This target is dihydrofolate reductase from an unclassified member of the Caudoviricetes, the tailed phages. The enzyme reduces dihydrofolate to tetrahydrofolate, and the sequence shown may be one domain of it.

Target sequence: MTKALFSAIWAQTAAGGMGIDNTLPWPHSPADMEWFRKHTMGKPIVMGHNTYKSLGVHQLNGRLNVVISKTQPVGAEHLNTYNGHETNEGLYWVESVERFLETVPSAWDTKEIMIIGGPKTYVEFKEVIERVYTTTFMGEFEAEIGLCSQTDAEEAFHTVYYDEFSSKEVVFRILERIDPSDELDIEVWKFND

The binder is a 63-residue miniprotein.

Starting design: MYEEKTEIVDYKDYEGNTKIYTLRYYIDDNGTIEMLEATSDGEKASFMLQYYFYDYLKDNKRV

Predicted starting complex, target first:
């Protein structure tokens, strides 16, 4: 079992929305771009296949990229070929979250591994996530897909960092698990017609 | 107070097609790059592409 810290990072509406019409519900935010870069740079990042497809044939530089996908993504090597050399570059894949947890290099035992999306991937990792970085856009924004959490999630995770930006229109938080027996209580929602 | 700048970048999508993105940004008084938007044919870049293009600007357009 890996000793790495698993963290999730996401942006959301106040209601947990994450997307509408294959785009973002909120206006572009330079502050969120900097928040994401700050907390992912120099760390392994993990994403689902659809999130990787949205990058096209590119990867996020300065970070080891890992894609969860049943089939090999273009340009990726299997994570089991990673030789443990310290690097912040590379594109790797594994078949599933379970397989990822079995394949995590021991060299990452001291690292923070950042799960960067999408909504299904956060849910697949929920049992191991100990920290969450959130950006919340407080305006009235419609969304068709996102995450919902139970009211009791605040009892399982507590806010250790809080910053209001742009007259409280954007809120940044870091939340950490309180008790090892607790887990992040999240589900994907998708609004149907 | 800020001069808005524009950068035109090529992006190859998952199917291998080249798309042209227009990045609007400025450099603030501290020399910090702020991306205002990334669009192709008037449509906003996807969530992950916005982060990718922000990284591109930070790496290539330092003051």
């Amino acid at each position: 079992m890996t000793k790495a810290l698993f963290s999730a990072i996401w942006a959301q509406t106040a209601a947990g929305g994450m997307g509408i019409d294959n785009t973002l519900p909120w206006p572009h935010s330079p502050a969120d771009m900097e928040w994401f870069r700050k907390h992912t740079m120099g760390k392994p990042i993990v994403m689902g296949h659809n999130t990787y497809k949205s990058l096209g044939v590119h990867q996020l530089n300065g970070r080891l990229n890992v894609v969860i996908s049943k089939t090999q993504p273009v340009g990726a090597e299997h994570l089991n070929t990673y030789n443990g050399h310290e690097t912040n570059e590379g594109l790797y894949w594994v078949e599933s979250v379970e397989r990822f947890l079995e394949t995590v290099p021991s060299a990452w035992d001291t690292k923070e591994i950042m799960i960067i999306g999408g909504p299904k991937t956060y849910v697949e990792f929920k049992e191991v996530i100990e920290r969450v970085y959130t950006t919340t856009f407080m305006g009235e924004f419609e969304a068709e897909i996102g995450l919902c959490s139970q009211t009791d999630a605040e009892e399982a995770f507590h806010t250790v960092y809080y910053d209001e930006f742009s007259s409280k229109e954007v809120v940044f938080r870091i939340l950490e698990r309180i008790d090892p027996s607790d887990e992040l209580d999240i589900e994907v929602w998708k609004f149907n017609d | 107070m800020y001069e808005e700048k524009t950068e035109i970048v090529d992006y190859k999508d998952y199917e291998g097609n080249t798309k042209i993105y227009t990045l609007r940004y400025y450099i603030d008084d501290n020399g910090t790059i702020e991306m205002l938007e990334a669009t192709s044919d008037g449509e906003k870049a996807s969530f992950m592409l916005q982060y990718y293009f922000y990284d591109y600007l930070k790496d290539n357009k330092r003051v």

Everything here, poses and changes in binding alike, was computed from models; nothing has been tested at the bench.

In the starting model, the binder's first strand, third strand and single helix all faced the target. On strand 1, Y11 hydrogen-bonded to the backbone of target S54 and G56 and lay against L55, G56 and H58, while K12 rested on target V57. On strand 3, binder E34 touched target P30, and the backbone of M35 hydrogen-bonded to target H28. A loop placed F47 against target L24. Along the helix, M48 met target T51 and L55, Y51 hydrogen-bonded to target D32, and Y52 to target H58. Further along, Y54 and K58 engaged target E34, and D55 and D59 formed salt bridges with target R37, D55 reaching R63 as well.

Each variant below was built on the current lead, meaning the best design up to that point. Try to guess each outcome before reading on.

## T6->I

T6 sat on strand 1 of the binder and had no steady contact with the target. The mutation replaced a small polar side chain with a larger, purely hydrophobic one. With T6->I introduced, the predicted affinity of the binder for the target rose, and this variant became the current lead. I6 did not touch the target either. The changes appeared elsewhere: M48 now reached target F36 and its backbone hydrogen-bonded to S54, while Q50 lost its hydrogen bond to target H28. The contacts don't show how position 6 caused this; an indirect effect through the binder's own fold is one possibility.

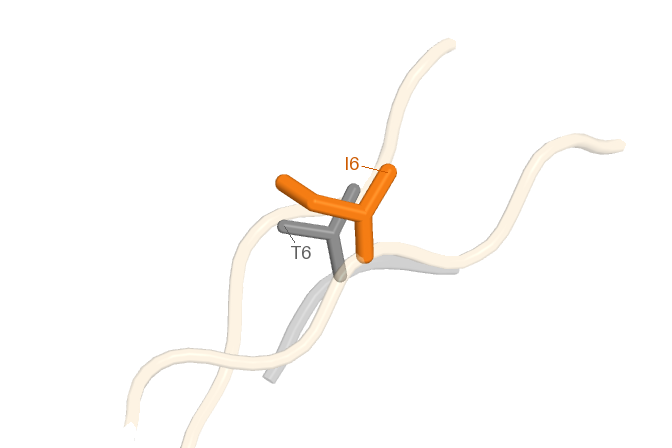
Close-up of T6->I, with the old side chain in gray and the new one in orange; no target residue (blue) is close enough to be drawn. Only one of the repeated predictions is pictured each time, with dashes for its possible hydrogen bonds; the text goes by what most predictions agree on, which may be fewer bonds.

## M48->F

M48, at the start of the helix, lay against target F36, T51, L55, L60 and I116, and its backbone hydrogen-bonded to S54. The mutation exchanged a flexible side chain for a rigid aromatic ring. Affinity annotation (M48->F): a predicted decline from the current lead, which therefore stayed in place. F48 kept F36, T51, L55 and I116 but lost L60 and the backbone hydrogen bond to S54. The ring probably fitted this mostly hydrophobic patch less well than the flexible methionine.

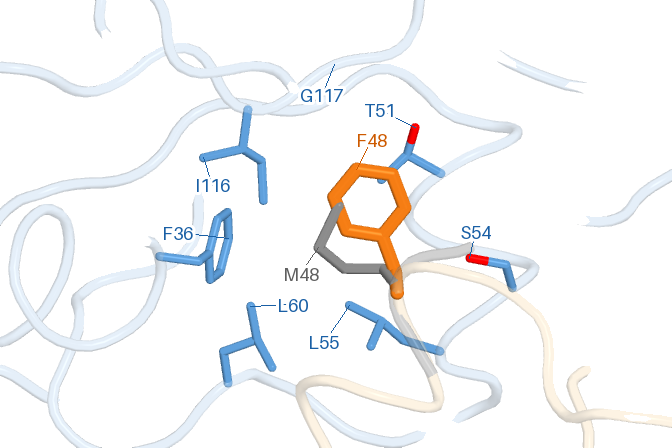
Close-up of M48->F with target residues F36, T51, S54, L55, L60, I116 and G117.

## S46->T

S46, in the loop before the helix, only grazed target N22, T23 and S54. Threonine keeps serine's hydroxyl and adds a methyl group. Under S46->T, the interface with the target was predicted to become stronger, and the variant was carried forward as the current lead. T46 settled against target T23, and its side chain hydrogen-bonded to the backbone of L24. Nearby, K44 also came to rest on L24. The likely reason is that threonine offered both a hydroxyl and a little extra hydrophobic surface where serine had made only loose contact.

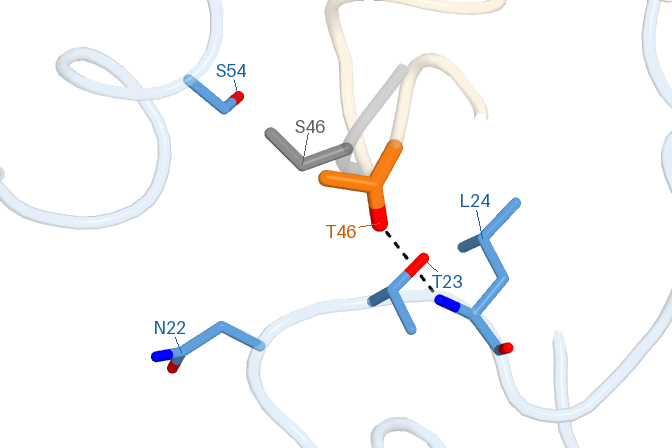
Close-up of S46->T with target residues N22, T23, L24 and S54.

## I33->L with L49->Q

Two mutations came together here. I33, in a loop, had no steady target contact; L49, on the helix, made slight contact with target S54 and L55. Binding to the target after I33->L and L49->Q was predicted to be reduced, tentatively, and the current lead was kept. L33 still touched nothing steadily, and Q49 made the same slight contacts as L49. Elsewhere, Y11 no longer lay against target L55, and the backbone of A38 lost its hydrogen bond to H28. The pair can't be separated from this result, though exchanging a hydrophobic side chain for a polar one at 49 is a plausible contributor.

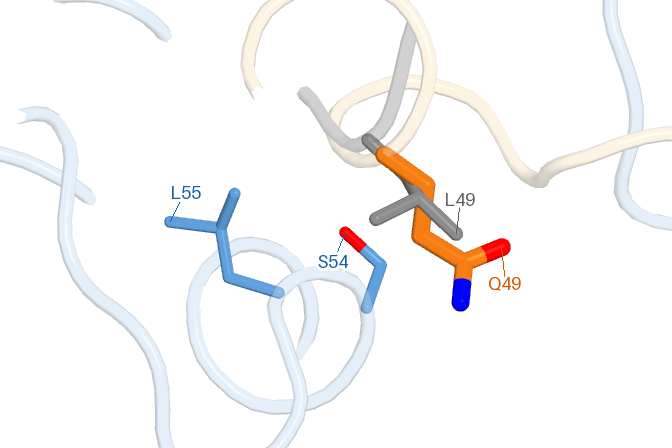
Close-up of L49->Q with target residues S54 and L55.

## Y11->Q with D59->H

Y11 hydrogen-bonded to the backbone of target S54 and G56 and covered L55, G56 and H58. D59, far along the helix, held a salt bridge with target R37. Swap in Y11->Q and D59->H, and the binder was predicted to end up far weaker; the current lead stood. Q11 rested only on target K53, and H59 had no steady contact. K12, next to position 11, also lost its backbone hydrogen bonds to V57 and H58. Losing an aromatic anchor and a charge pair together would fit so large a drop, but this variant can't say how much each cost.

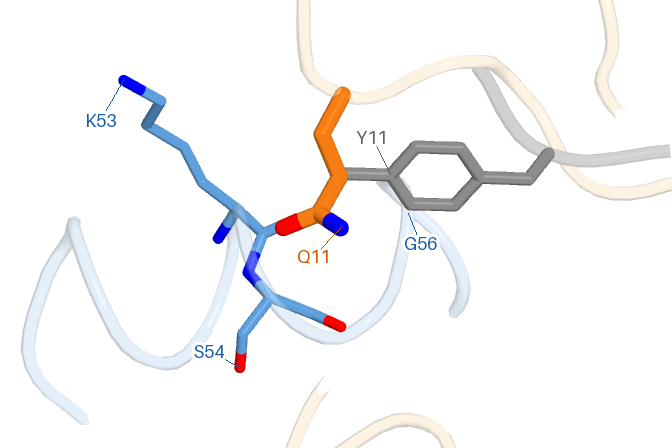
Close-up of Y11->Q, with the old binder laid onto the new pose, and target residues K53, S54 and G56.

## M48->F, now alongside T46

The same mutation was tried on the newer lead, where M48 lay against target F36, T51, L55 and I116 and its backbone hydrogen-bonded to S54. With M48->F introduced, the predicted affinity fell again, and the current lead was retained. F48 touched the same four residues but lost the backbone hydrogen bond to S54. K44 also lost its hydrogen bond to the backbone of target L24. Since the side-chain contacts survived, the lost hydrogen bonds are the more likely explanation.

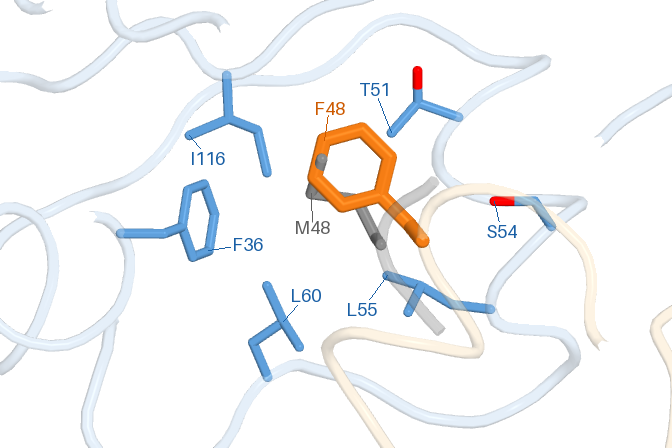
Close-up of M48->F with target residues F36, T51, S54, L55, L60 and I116.

## F47->L with L49->Q

F47, in the loop just before the helix, lay against target N22, T23, L24 and S54. L49 again made only slight contact with S54 and L55. Affinity annotation (F47->L, L49->Q): no predicted departure from the current lead, which was not replaced. L47 held on to target L24 alone, and Q49 grazed the same two residues as before. Some contacts were gained, such as binder E37 against target H28, and others lost, such as K44 against L24. These roughly balanced exchanges may be why the prediction was level, but neither mutation can be called neutral by itself.

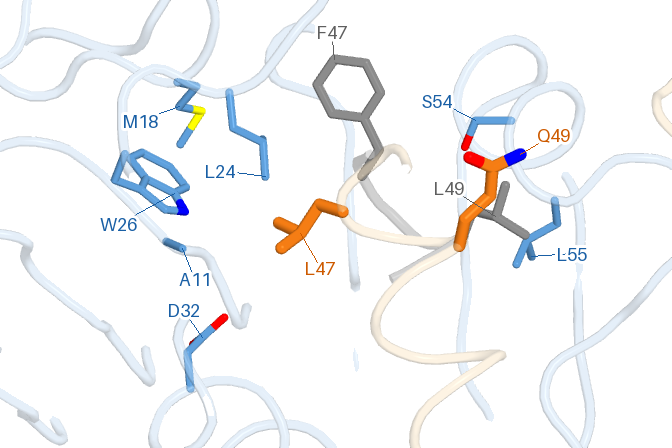
Close-up of F47->L and L49->Q with target residues A11, M18, L24, W26, D32, S54 and L55.

## E34->Q with M48->F

Binder E34, on strand 3, rested against target P30, and M48 held its usual hydrophobic patch and backbone hydrogen bond to S54. E34->Q removed a negative charge at nearly constant size. Under E34->Q and M48->F, the interface was predicted to become weaker, so the current lead remained. Q34 still rested on P30. F48 kept T51, L55 and I116 but lost F36 and the hydrogen bond to S54. The visible losses were at position 48, though the effect of E34->Q was not isolated.

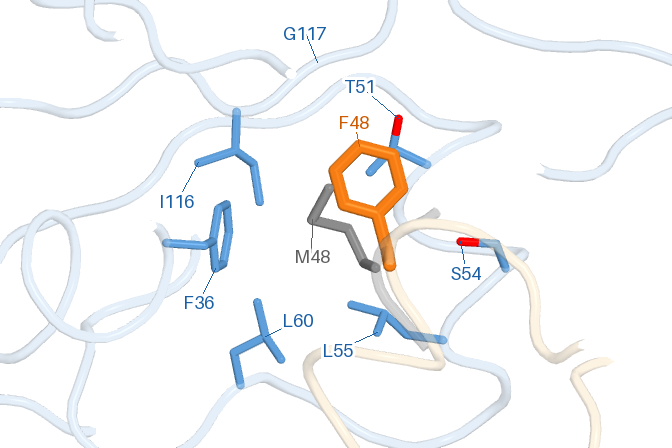
Close-up of M48->F with target residues F36, T51, S54, L55, L60, I116 and G117.

## L49->Q alone

Here the mutation at 49 stood by itself. L49 had only slight contact with target S54 and L55. Binding to the target after L49->Q was predicted to be greatly reduced, tentatively, and the variant was dropped. Q49 grazed S54 only. Y11 gained a hydrogen bond to the backbone of L55 but no longer lay against that residue, and A38 and K44 each lost a hydrogen bond to the target. The size of the drop is more than these contacts explain, and it sits oddly beside the level result when F47->L was also present. A polar side chain may have suited the binder's own packing poorly.

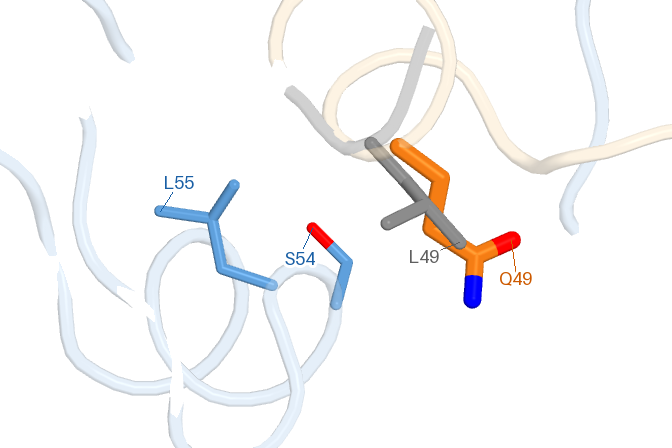
Close-up of L49->Q with target residues S54 and L55.

## F47->H with Y54->R

F47 covered target N22, T23, L24 and S54. Y54, on the helix, lay against target M33, E34 and R37 and hydrogen-bonded to E34. Swap in F47->H and Y54->R, and the binder was predicted to end up far weaker; the current lead held. H47 touched only L24. R54 formed a salt bridge with target E34 and stayed against M33, but lost its contact with R37. Placing a positive charge near R37 may have offset the new salt bridge, though the two mutations can't be told apart.

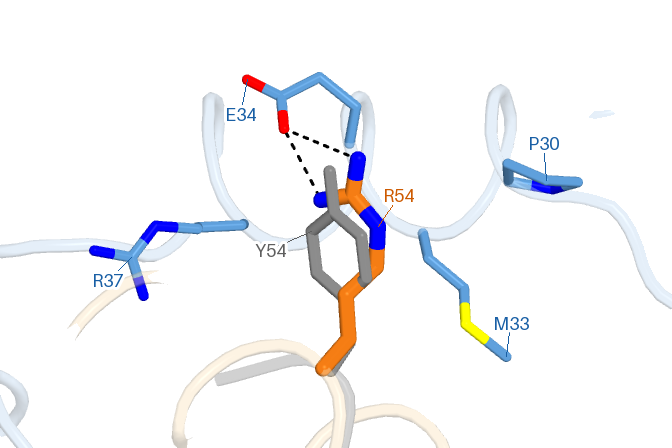
Close-up of Y54->R with target residues P30, M33, E34 and R37.

## F47->Y

This variant changed position 47 alone. F47 lay against target N22, T23, L24 and S54, and tyrosine keeps the ring while adding a hydroxyl. With F47->Y introduced, the predicted affinity fell, and the current lead was unchanged. Y47 kept only L24. The backbones of A38 and A45 also lost their hydrogen bonds to target H28. The added polar group probably sat less comfortably here than plain phenylalanine.

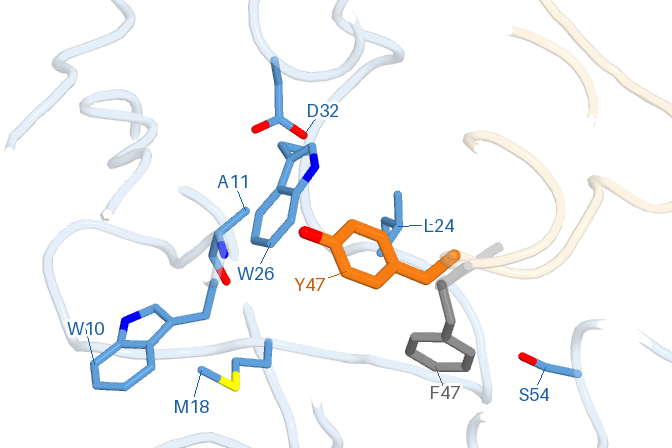
Close-up of F47->Y with target residues W10, A11, M18, L24, W26, D32 and S54.

## T32->K with I33->L

T32 and I33 were neighbors in a loop, and neither had a steady target contact. The mutations brought in a positive charge at 32 and a differently branched hydrophobic side chain at 33. Affinity annotation (T32->K, I33->L): a predicted improvement over the current lead, so this pair was carried forward. L33 now rested against target P30, while K32 made no steady contact. The backbone of L36 gained a hydrogen bond to target H28, although Y54 lost its hydrogen bond to E34. The new hydrophobic contact with P30 is a reasonable partial explanation, but the gain belongs to the pair.

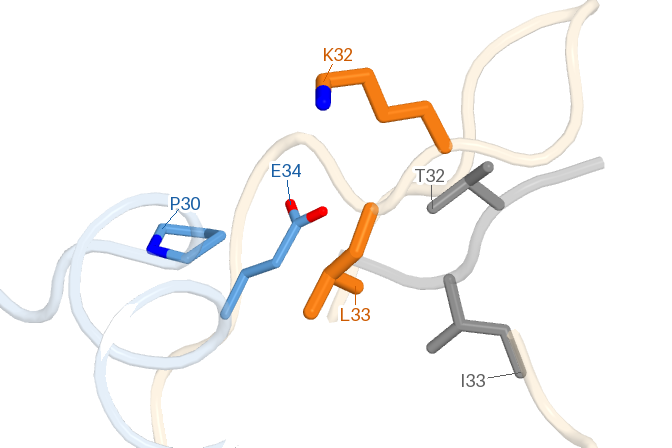
Close-up of I33->L and T32->K, with the old binder laid onto the new pose, and target residues P30 and E34.

## M48->F, now alongside K32 and L33

On this lead, M48 still lay against target F36, T51, L55 and I116, with its backbone hydrogen-bonded to S54. Under M48->F, the interface was predicted to become weaker, and the current lead was kept. F48 lost F36 and the hydrogen bond to S54. F47 gained contact with target A11 and W26, but K44 lost its hydrogen bonds to the backbone of L24 and W26. As on the earlier backgrounds, the aromatic ring seemed a poorer fit than methionine.

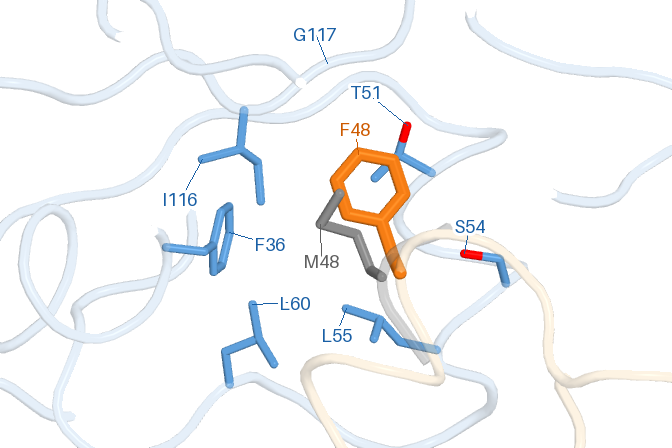
Close-up of M48->F with target residues F36, T51, S54, L55, L60, I116 and G117.

## Y11->K

Y11 still hydrogen-bonded to the backbone of target S54 and G56 and covered L55, G56 and H58. Lysine is long and charged but has no ring. Binding to the target after Y11->K was predicted to be greatly reduced, tentatively, and the variant was set aside. K11 only grazed V57 and V74, and K12 again lost its backbone hydrogen bonds to V57 and H58. With position 11 changed alone, the drop points to the value of tyrosine's combined ring and hydroxyl.

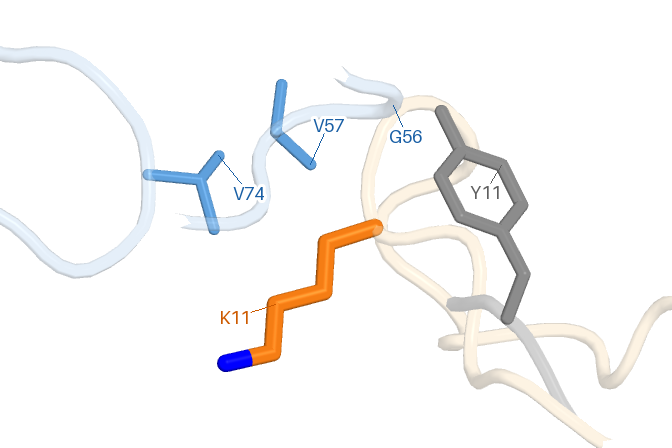
Close-up of Y11->K, with the old binder laid onto the new pose, and target residues G56, V57 and V74.

## E15->D

E15 sat in a loop with no steady target contact. Aspartate keeps the negative charge on a shorter side chain. Swap in E15->D, and the binder was predicted to bind just like the current lead, which was not replaced. D15 made no steady contact either, and no other contact changed. A like-charged exchange away from the interface would be expected to do little.

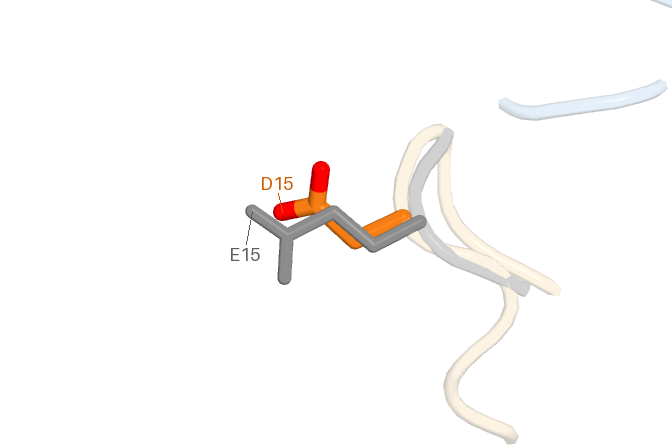
Close-up of E15->D; no target residue is close enough to be drawn.

## T46->L

T46 rested against target T23. Leucine is larger and has no hydroxyl. With T46->L introduced, the predicted affinity fell, and the current lead stayed. L46 still lay against T23, but K44 lost its hydrogen bonds to the backbone of L24 and W26, and F47 lost its contact with T23. The bulkier side chain may have disturbed its neighbors in this crowded loop.

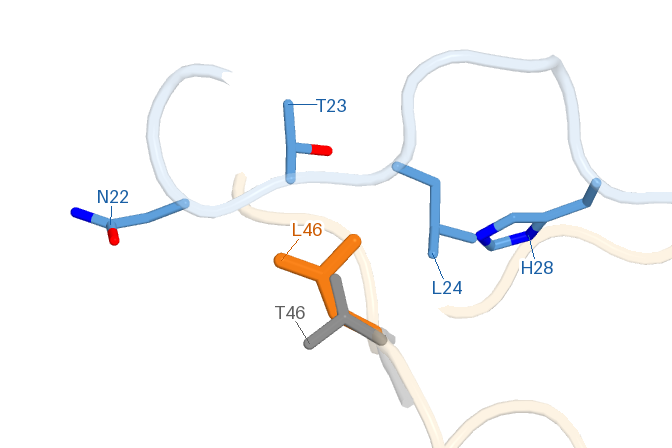
Close-up of T46->L with target residues N22, T23, L24 and H28.

## L36->W

L36, on strand 3, lay against target M33, and its backbone hydrogen-bonded to H28. Tryptophan offers a much larger aromatic surface. Affinity annotation (L36->W): a predicted decline from the current lead, which was retained. W36 touched H28, P30 and M33, and K58 regained a salt bridge with target E34, yet the backbone hydrogen bond to H28 was gone. The bulk of tryptophan probably cost more in fit than its added contacts returned.

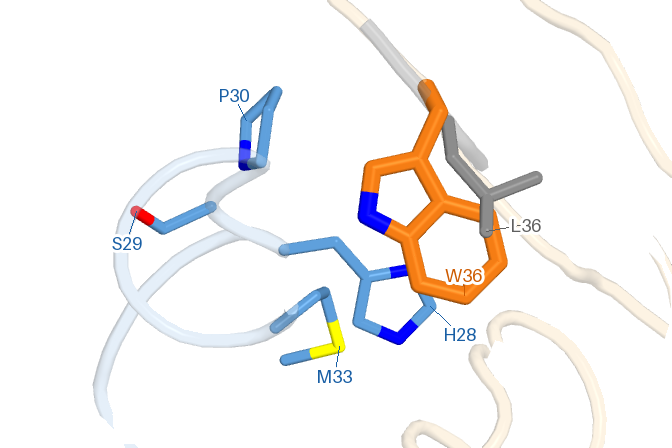
Close-up of L36->W with target residues H28, S29, P30 and M33.

## The design that came through

The overall best was therefore the lead carrying T6->I, S46->T, T32->K and I33->L. It was predicted to bind far better than the starting design, and its modeled pose was a confident one.

Final design: MYEEKIEIVDYKDYEGNTKIYTLRYYIDDNGKLEMLEATSDGEKATFMLQYYFYDYLKDNKRV

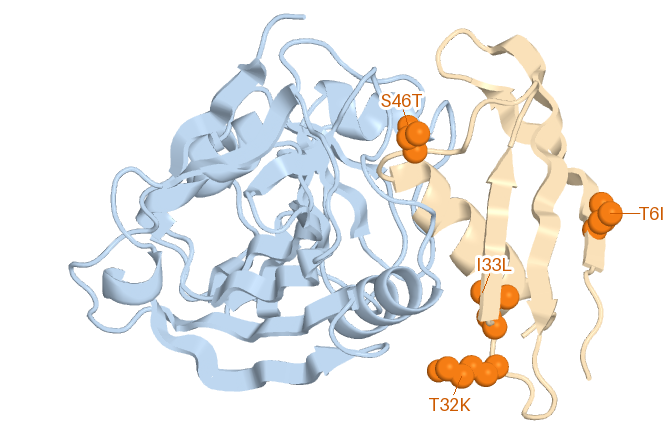
The whole final complex, with the target in pale blue, the binder in pale orange, and the side chains that differ from the start as orange spheres.

## What this target wants from a binder

The predictions favor a tyrosine at position 11, where it can cover target L55, G56 and H58 and hydrogen-bond to the backbone of S54 and G56. Lysine there was predicted to be far worse, and so was glutamine, although that came with D59->H.

At 48, they favor a flexible hydrophobic side chain. Methionine outranked phenylalanine on every background tried, and each time phenylalanine cost the backbone hydrogen bond to S54.

In the loop before the helix, they favor threonine at 46, with serine too slight and leucine apparently too bulky. Phenylalanine suits 47: tyrosine alone was worse, histidine was worse in company with Y54->R, and leucine was level only alongside L49->Q. Position 49 is best left hydrophobic, with some doubt, because that same pairing hid the large loss seen with L49->Q alone.

On the strand 3 side, leucine at 36 was preferred to tryptophan. Leucine at 33 with lysine at 32 helped as a pair, and I6 helped without touching the target.

Charge should be matched to the target's surface. In the final model, D55 and D59 pair with target R37, and D55 also with R63, while Y51 hydrogen-bonds to D32 and Y52 to H58. D55, Y51 and Y52 were never varied, so their importance is inferred from contacts alone. What the predictions advise against is losing the ring at 11, adding polarity at 47 or 49, and forcing bulk into 36 or 46.